Designing a minibinder against a universal stress protein

A surface that mixes nonpolar side chains with exposed backbone poses a double chemical problem: a partner must cover the former without leaving the latter's polar groups buried and unpaired. The site studied here, made up of helices, strands and loops, belonged to a nucleotide-binding universal stress protein of the UspA family from Paucidesulfovibrio. All structures and outcomes below were predicted by computation, and none was measured.

Target sequence: MINVKKILLPVDDSEYSTRAAEMTARVAQNFAAQVVVLSCYRIYKVPQFDDDTLGRAMDELIKERAAIIERQTAPLRQFEVEYETRIEGGRPSNIVPRFAQEEGVDLVIMGSKGRGDLEGLLLGSVTHKVMQSVQCPVLVVK

Starting binder, 74 residues: MKRFYFIARNKDDGSYWFLVSRRSAEKNDDDSELEEAQQLVRQLNEILGDPDFQEFEFPADEDPEESLRKFLLR

The two are predicted to dock like this:
Amino acid sequence: MINVKKILLPVDDSEYSTRAAEMTARVAQNFAAQVVVLSCYRIYKVPQFDDDTLGRAMDELIKERAAIIERQTAPLRQFEVEYETRIEGGRPSNIVPRFAQEEGVDLVIMGSKGRGDLEGLLLGSVTHKVMQSVQCPVLVVK
Amino acid sequence: MKRFYFIARNKDDGSYWFLVSRRSAEKNDDDSELEEAQQLVRQLNEILGDPDFQEFEFPADEDPEESLRKFLLR
């Protein structure tokens, strides 16, 4: 019997992430696993921004990600699953594989697509890249 | 090198995909990673109830979207 102790759940503000979070709640409860809920933000370099302006822009992006995480973690609270939250700056396609390896993640659960992905795609761009680069199992939820 | 996909199709709202990456090109990959993935899939089938994950083997260098398209055409 394999033991899943740590699950990584990358989320954005999409219905795909909501369904992935619902799946994660069921899976984590049955394994008594801890969940790490991850949302990523990006800030584009603007040469005119000074340090104070960049700091305020990052704070706003972090607040947006925290709000997304709060909404998407409702299923985890309903199932009384232990979880922590992480907000990282960078591309999710780079952050997710790195986090999974460095933090000893046993399973990644994520949506098949994210916000902004075309409806006709089988896999969103982040999910496509994560499946190619993560070394632990990935459960993709449609 | 091989990559194993365990794929389930939900009749009502879609399918779940599960990717297991095999890293080694040598025989030291004595299928322990595959056996662990198969055990995980059996546990997921019990937990989720409806999905019945089926095992498919695809080349490790194949694009995951191409692998999924081949599955969907069956």

In the starting model, the binder's first helix lay against target I2, M23, V27 and F31, while its second helix met target L122, L123, M131 and Q132. Each mutant carried one substitution in the best design so far and was compared with that design.

1. F18I moved predicted binding upward. On the binder's second strand, F18 had only grazed target V138 and L139, whereas I18 formed a backbone hydrogen bond with target V140. Binder R3 also gained hydrogen bonds to the backbone of target M131, V134 and C136, although binder L40, F53 and D63 each gave up a contact. Isoleucine is compact, nonpolar and well suited to strands, so it may have let the two backbones settle together. F18I was carried forward.

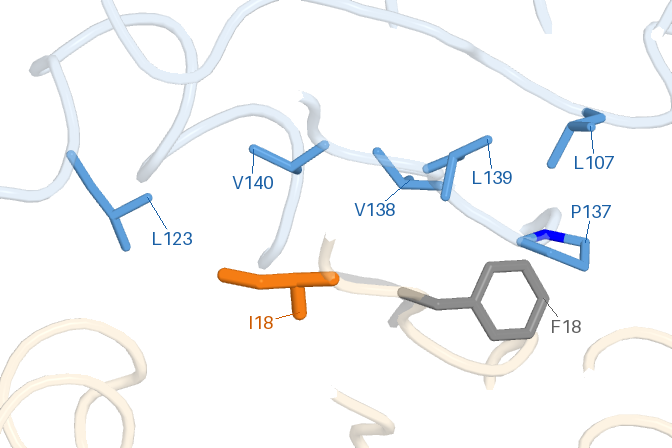
F18I near target V138, L139 and V140, with the old side chain in gray, the new one in orange and target residues in blue. Only one of the repeated predictions is pictured each time, with dashes for its possible hydrogen bonds; the text follows the consensus of the predictions, so the two can differ.

2. In simulations of the complex, V20W was predicted to bind less favorably than the best design so far. Like valine, tryptophan at this second-strand position lay against target M131 and V138 and paired with the V138 backbone. It even added a hydrogen bond to the M131 backbone, but binder R3 lost its bonds to target M131, V134 and C136. The bulky ring probably disturbed the neighboring fit, and valine was kept.

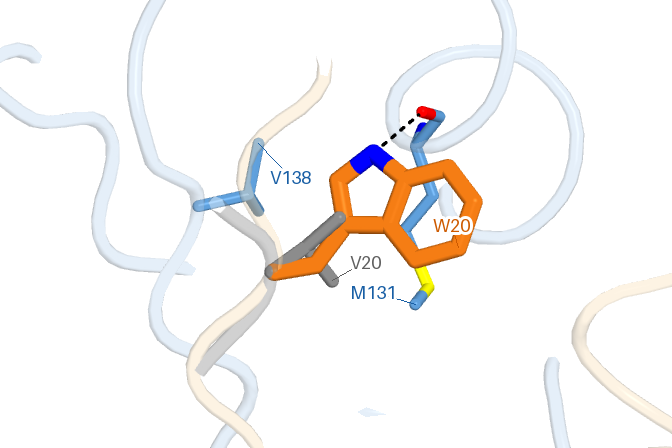
V20W with target M131 and V138.

3. Y5L was predicted to be unfavorable and was set aside. Y5, on the binder's first strand, had rested against target M131, which the shorter leucine scarcely reached. Binder P64 picked up contact with M131, but binder R3 lost its bonds to target V134 and C136, and binder V20 parted from target V138. The aromatic ring apparently covered the methionine better.

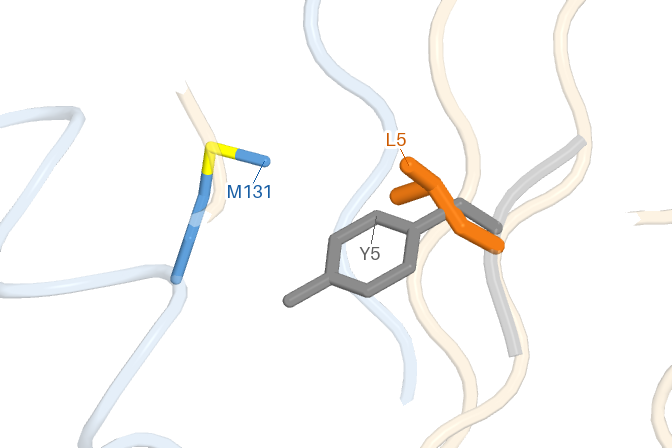
Y5L beside target M131.

4. V20D sent predicted binding sharply downward and was discarded. Valine had fitted against target M131 and V138, but with aspartate the model could not place the binder reliably, so no new contacts could be described. A likely reason was the cost of stripping water from a carboxylate and burying it among nonpolar side chains.

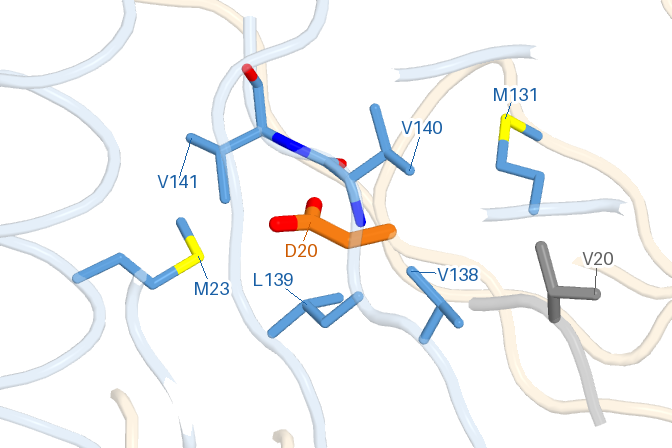
V20D laid onto the earlier design's pose, near target M131, V138, L139 and V140.

5. The R3M mutant was predicted to bind less favorably, so arginine was retained. From a binder loop, R3 had hydrogen-bonded to the backbone of target M131, V134 and C136, around the end of a helix. Methionine merely brushed target M131 and Q132, and binder R22 shifted from target C136 and P137 to Q135. Although long and flexible, methionine has no donor groups to offer backbone carbonyls, which plausibly explained the loss.

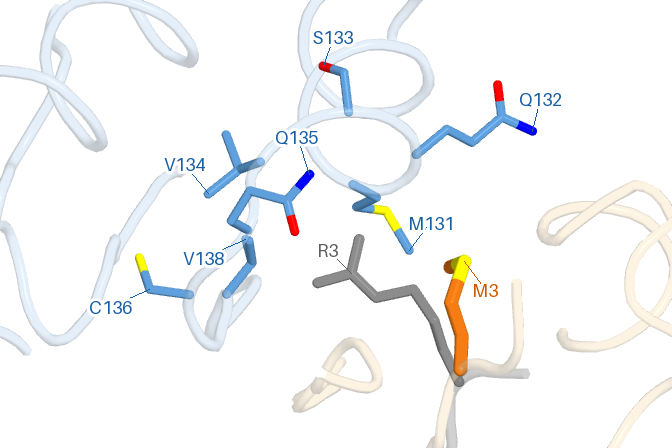
R3M beside the target segment from M131 to C136.

6. L72S had an unfavorable computed effect and was not kept. L72, on the binder's second helix, had leaned on L122 in a target loop, whereas serine made no lasting contact. The small polar side chain presumably left that leucine less covered. Farther away, binder R3 lost its bonds to target V134 and C136, and binder V20 its contact with target V138.

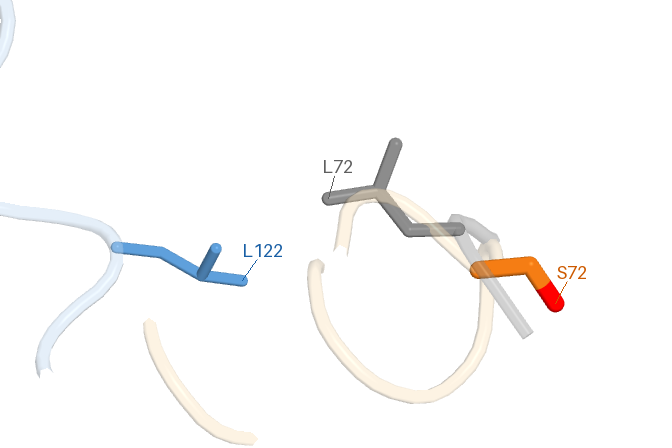
L72S with target L122.

7. With Y16D, predicted binding declined, and tyrosine stayed. On the binder's second strand, Y16 had paired with the backbone of target K142 and lain against that residue. Aspartate hardly met K142 despite their opposite charges, and the R3 and V20 contacts lost in the previous mutant vanished here too. Its short side chain and poor strand propensity may have loosened this end of the pairing.

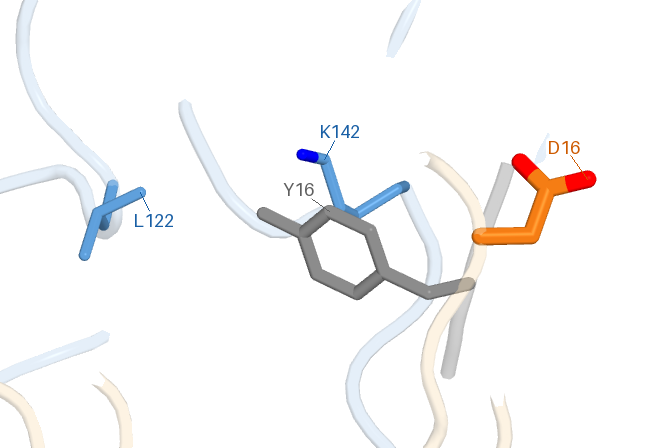
Y16D near target L122 and K142.

8. R3E was computed to bind far less favorably than the best design so far and was dropped. Arginine's bonds to the backbone of target M131, V134 and C136 gave way to no steady contact, and binder V20 and R22 also lost packing against the target. The end of a helix typically exposes carbonyl oxygens, so a negative side chain was probably repelled where a positive donor had been accommodated.

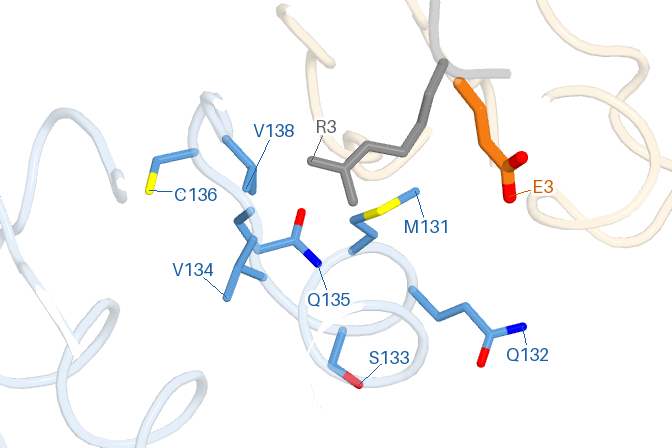
R3E beside target M131, Q132, V134 and C136.

9. R23P was favorable in the prediction. In a binder loop, R23 had hydrogen-bonded to the backbone of target Q132 and Q135 and rested on Q135; proline kept only the packing. Binder R3 now reached Q132, with both packing and a backbone hydrogen bond, while releasing target C136. Proline may have stiffened the loop or freed Q132 for R3, but the contacts alone did not settle the cause. R23P joined F18I in the best design so far.

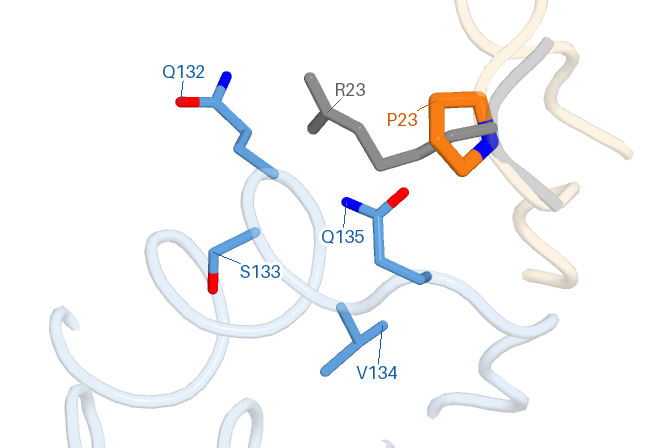
R23P near target Q132, S133, V134 and Q135.

10. L68V lowered predicted binding and was not adopted. From the binder's second helix, leucine had spanned target L122 and L123, but valine reached only L122. Binder R69 also lost its bond to the backbone of target G120, and new hydrogen bonds from the first helix evidently did not compensate. Valine's shorter reach and weaker helix preference could both have contributed.

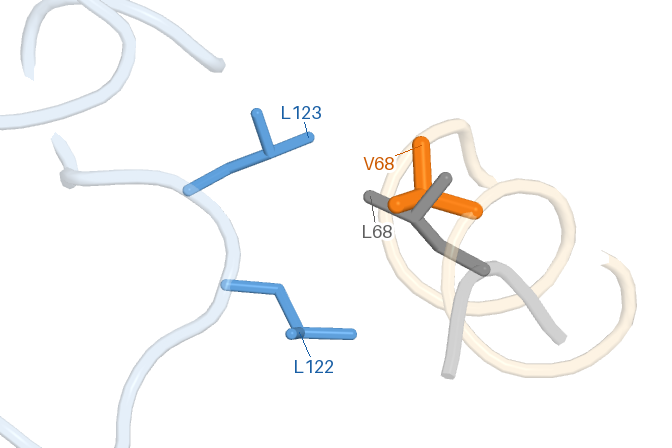
L68V with target L122 and L123.

11. The modelled L48F mutant bound about as favorably as the best design so far, which remained unchanged. L48, on the binder's first helix, had touched target M23, and phenylalanine extended that contact to target R26 and V27. There seemed to be room for a larger nonpolar group, but the wider contact brought no clear advantage.

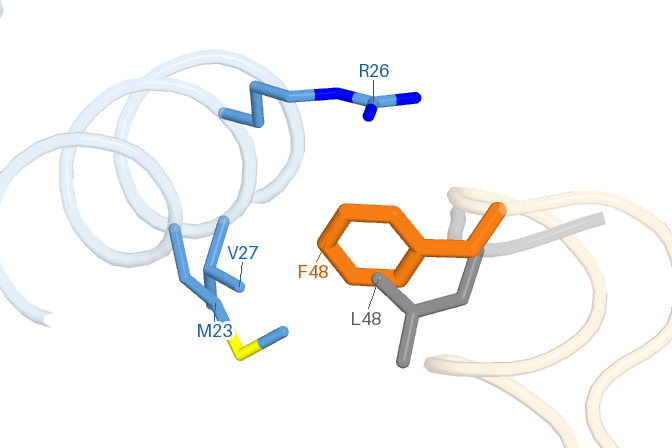
L48F against target M23, R26 and V27.

12. R3I was strongly unfavorable by computation and was rejected. Arginine had by then been bonding to the backbone of target M131, Q132 and V134 while packing against M131 and Q132. Isoleucine held no stable contact, and binder V20, R22 and P23 lost packing as well. Together with the methionine and glutamate mutants, this suggested that the position needed both reach and hydrogen-bond donors.

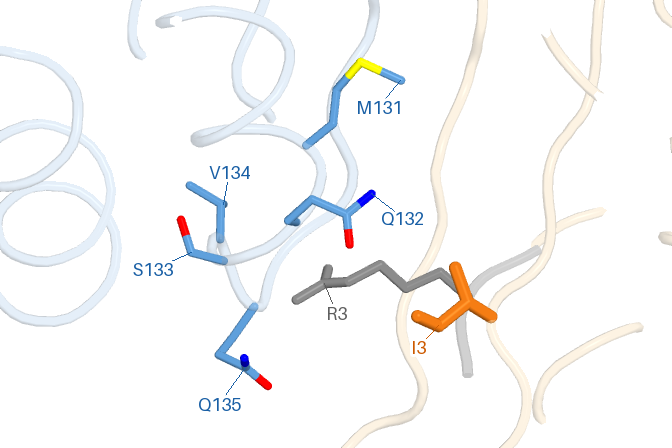
R3I beside the target segment from M131 to Q135.

13. Y16E shifted predicted binding downward, so tyrosine was again retained. Glutamate preserved the backbone pairing and packing with target K142 and added a salt bridge to it. However, the hydrogen bond that tyrosine made in this design to the backbone of target L122 disappeared, as did contacts of binder W17 with target V141 and binder E65 with target L121. The salt bridge apparently could not replace a long aromatic side chain linking two parts of the site.

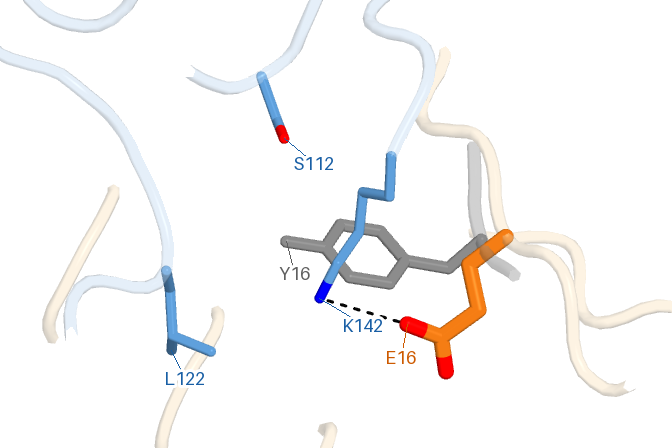
Y16E near target S112, L122 and K142.

14. Simulated binding of Q39M was about equal to that of the best design so far, and glutamine was left in place. Q39, on the binder's first helix, had lain against target I2, and methionine touched both M1 and I2. Chain ends are often mobile, which might explain why extra nonpolar contact there made little difference.

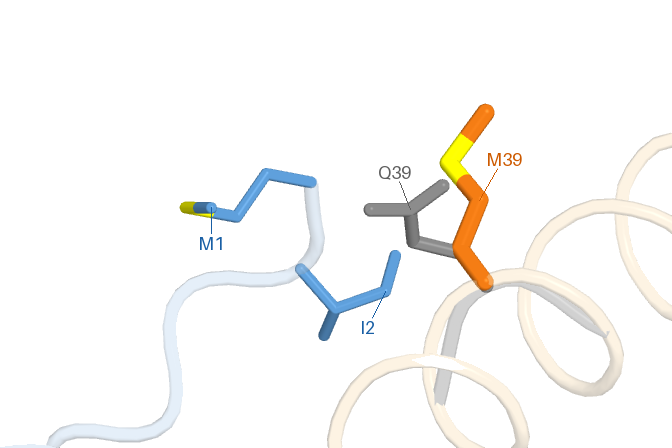
Q39M with target M1 and I2.

15. V20Y was predicted to be highly unfavorable and was not carried forward. Tyrosine kept valine's backbone pairing with target V138 and its contact with target M131, but no longer packed against V138. Binder R3 lost its bonds to target M131 and Q132. As with tryptophan, a large ring seemed to unsettle the arginine, though size alone could not explain why the smaller tyrosine fared so poorly.

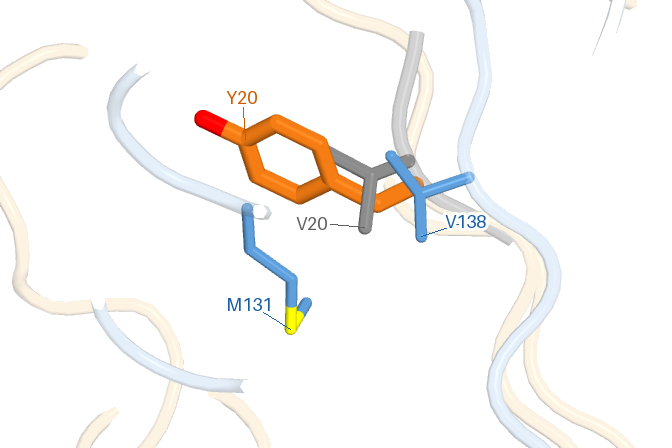
V20Y with target M131 and V138.

16. I18Q drove predicted binding steeply downward, and isoleucine was kept. Glutamine preserved the backbone bond with target V140 and added contact with target M131. Along the same binder strand, however, Y16 lost its bond to target L122, W17 left target V141, and V20 no longer packed on target V138. A polar amide was probably ill suited to these nonpolar surroundings, even with its own backbone paired.

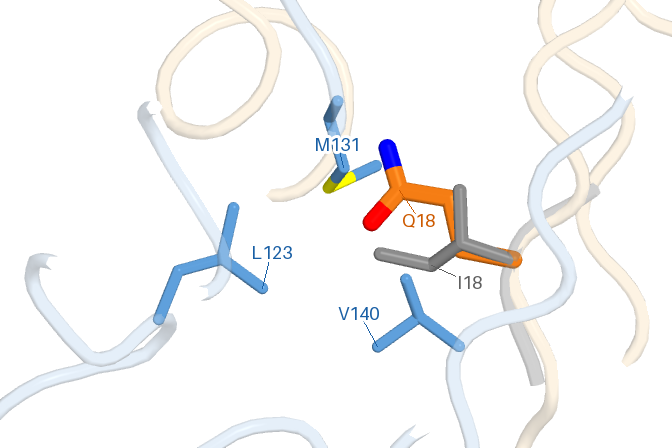
I18Q near target L123, M131 and V140.

The best design overall carried F18I and R23P. It was predicted to bind far more favorably than the starting design, with a confidently modelled interface.

Final binder: MKRFYFIARNKDDGSYWILVSRPSAEKNDDDSELEEAQQLVRQLNEILGDPDFQEFEFPADEDPEESLRKFLLR

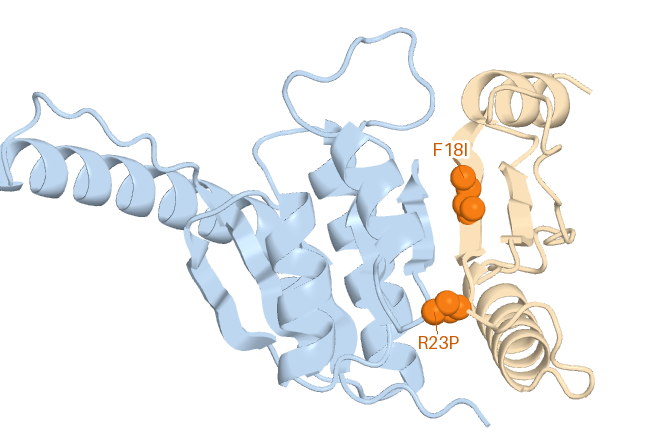
The whole final complex, with the target in pale blue, the binder in pale orange and the side chains that differ from the start as orange spheres.

Taken together, the predictions favored a binder strand whose positions 16, 18 and 20 paired with the backbone of target K142, V140 and V138. Positions 18 and 20 did best with compact, branched, nonpolar side chains, isoleucine and valine, rather than aromatic rings or the polar residues tried. At position 16, tyrosine was preferred to either acid, even one that formed a salt bridge.

Around the target helix end, the predictions favored arginine at binder position 3 to engage the backbone of M131, Q132 and V134, with tyrosine at 5 covering M131 and proline at 23 against Q135. Target L122 and L123 were better served by leucines at binder positions 68 and 72 than by smaller residues. The binder's first helix covered target I2, M23, V27 and F31, where additional nonpolar contact from position 39 or 48 was tolerated without clear benefit. The changes most to be avoided, by prediction, were aspartate or tyrosine at 20, glutamine at 18, and an acidic or short nonpolar replacement for the arginine at 3.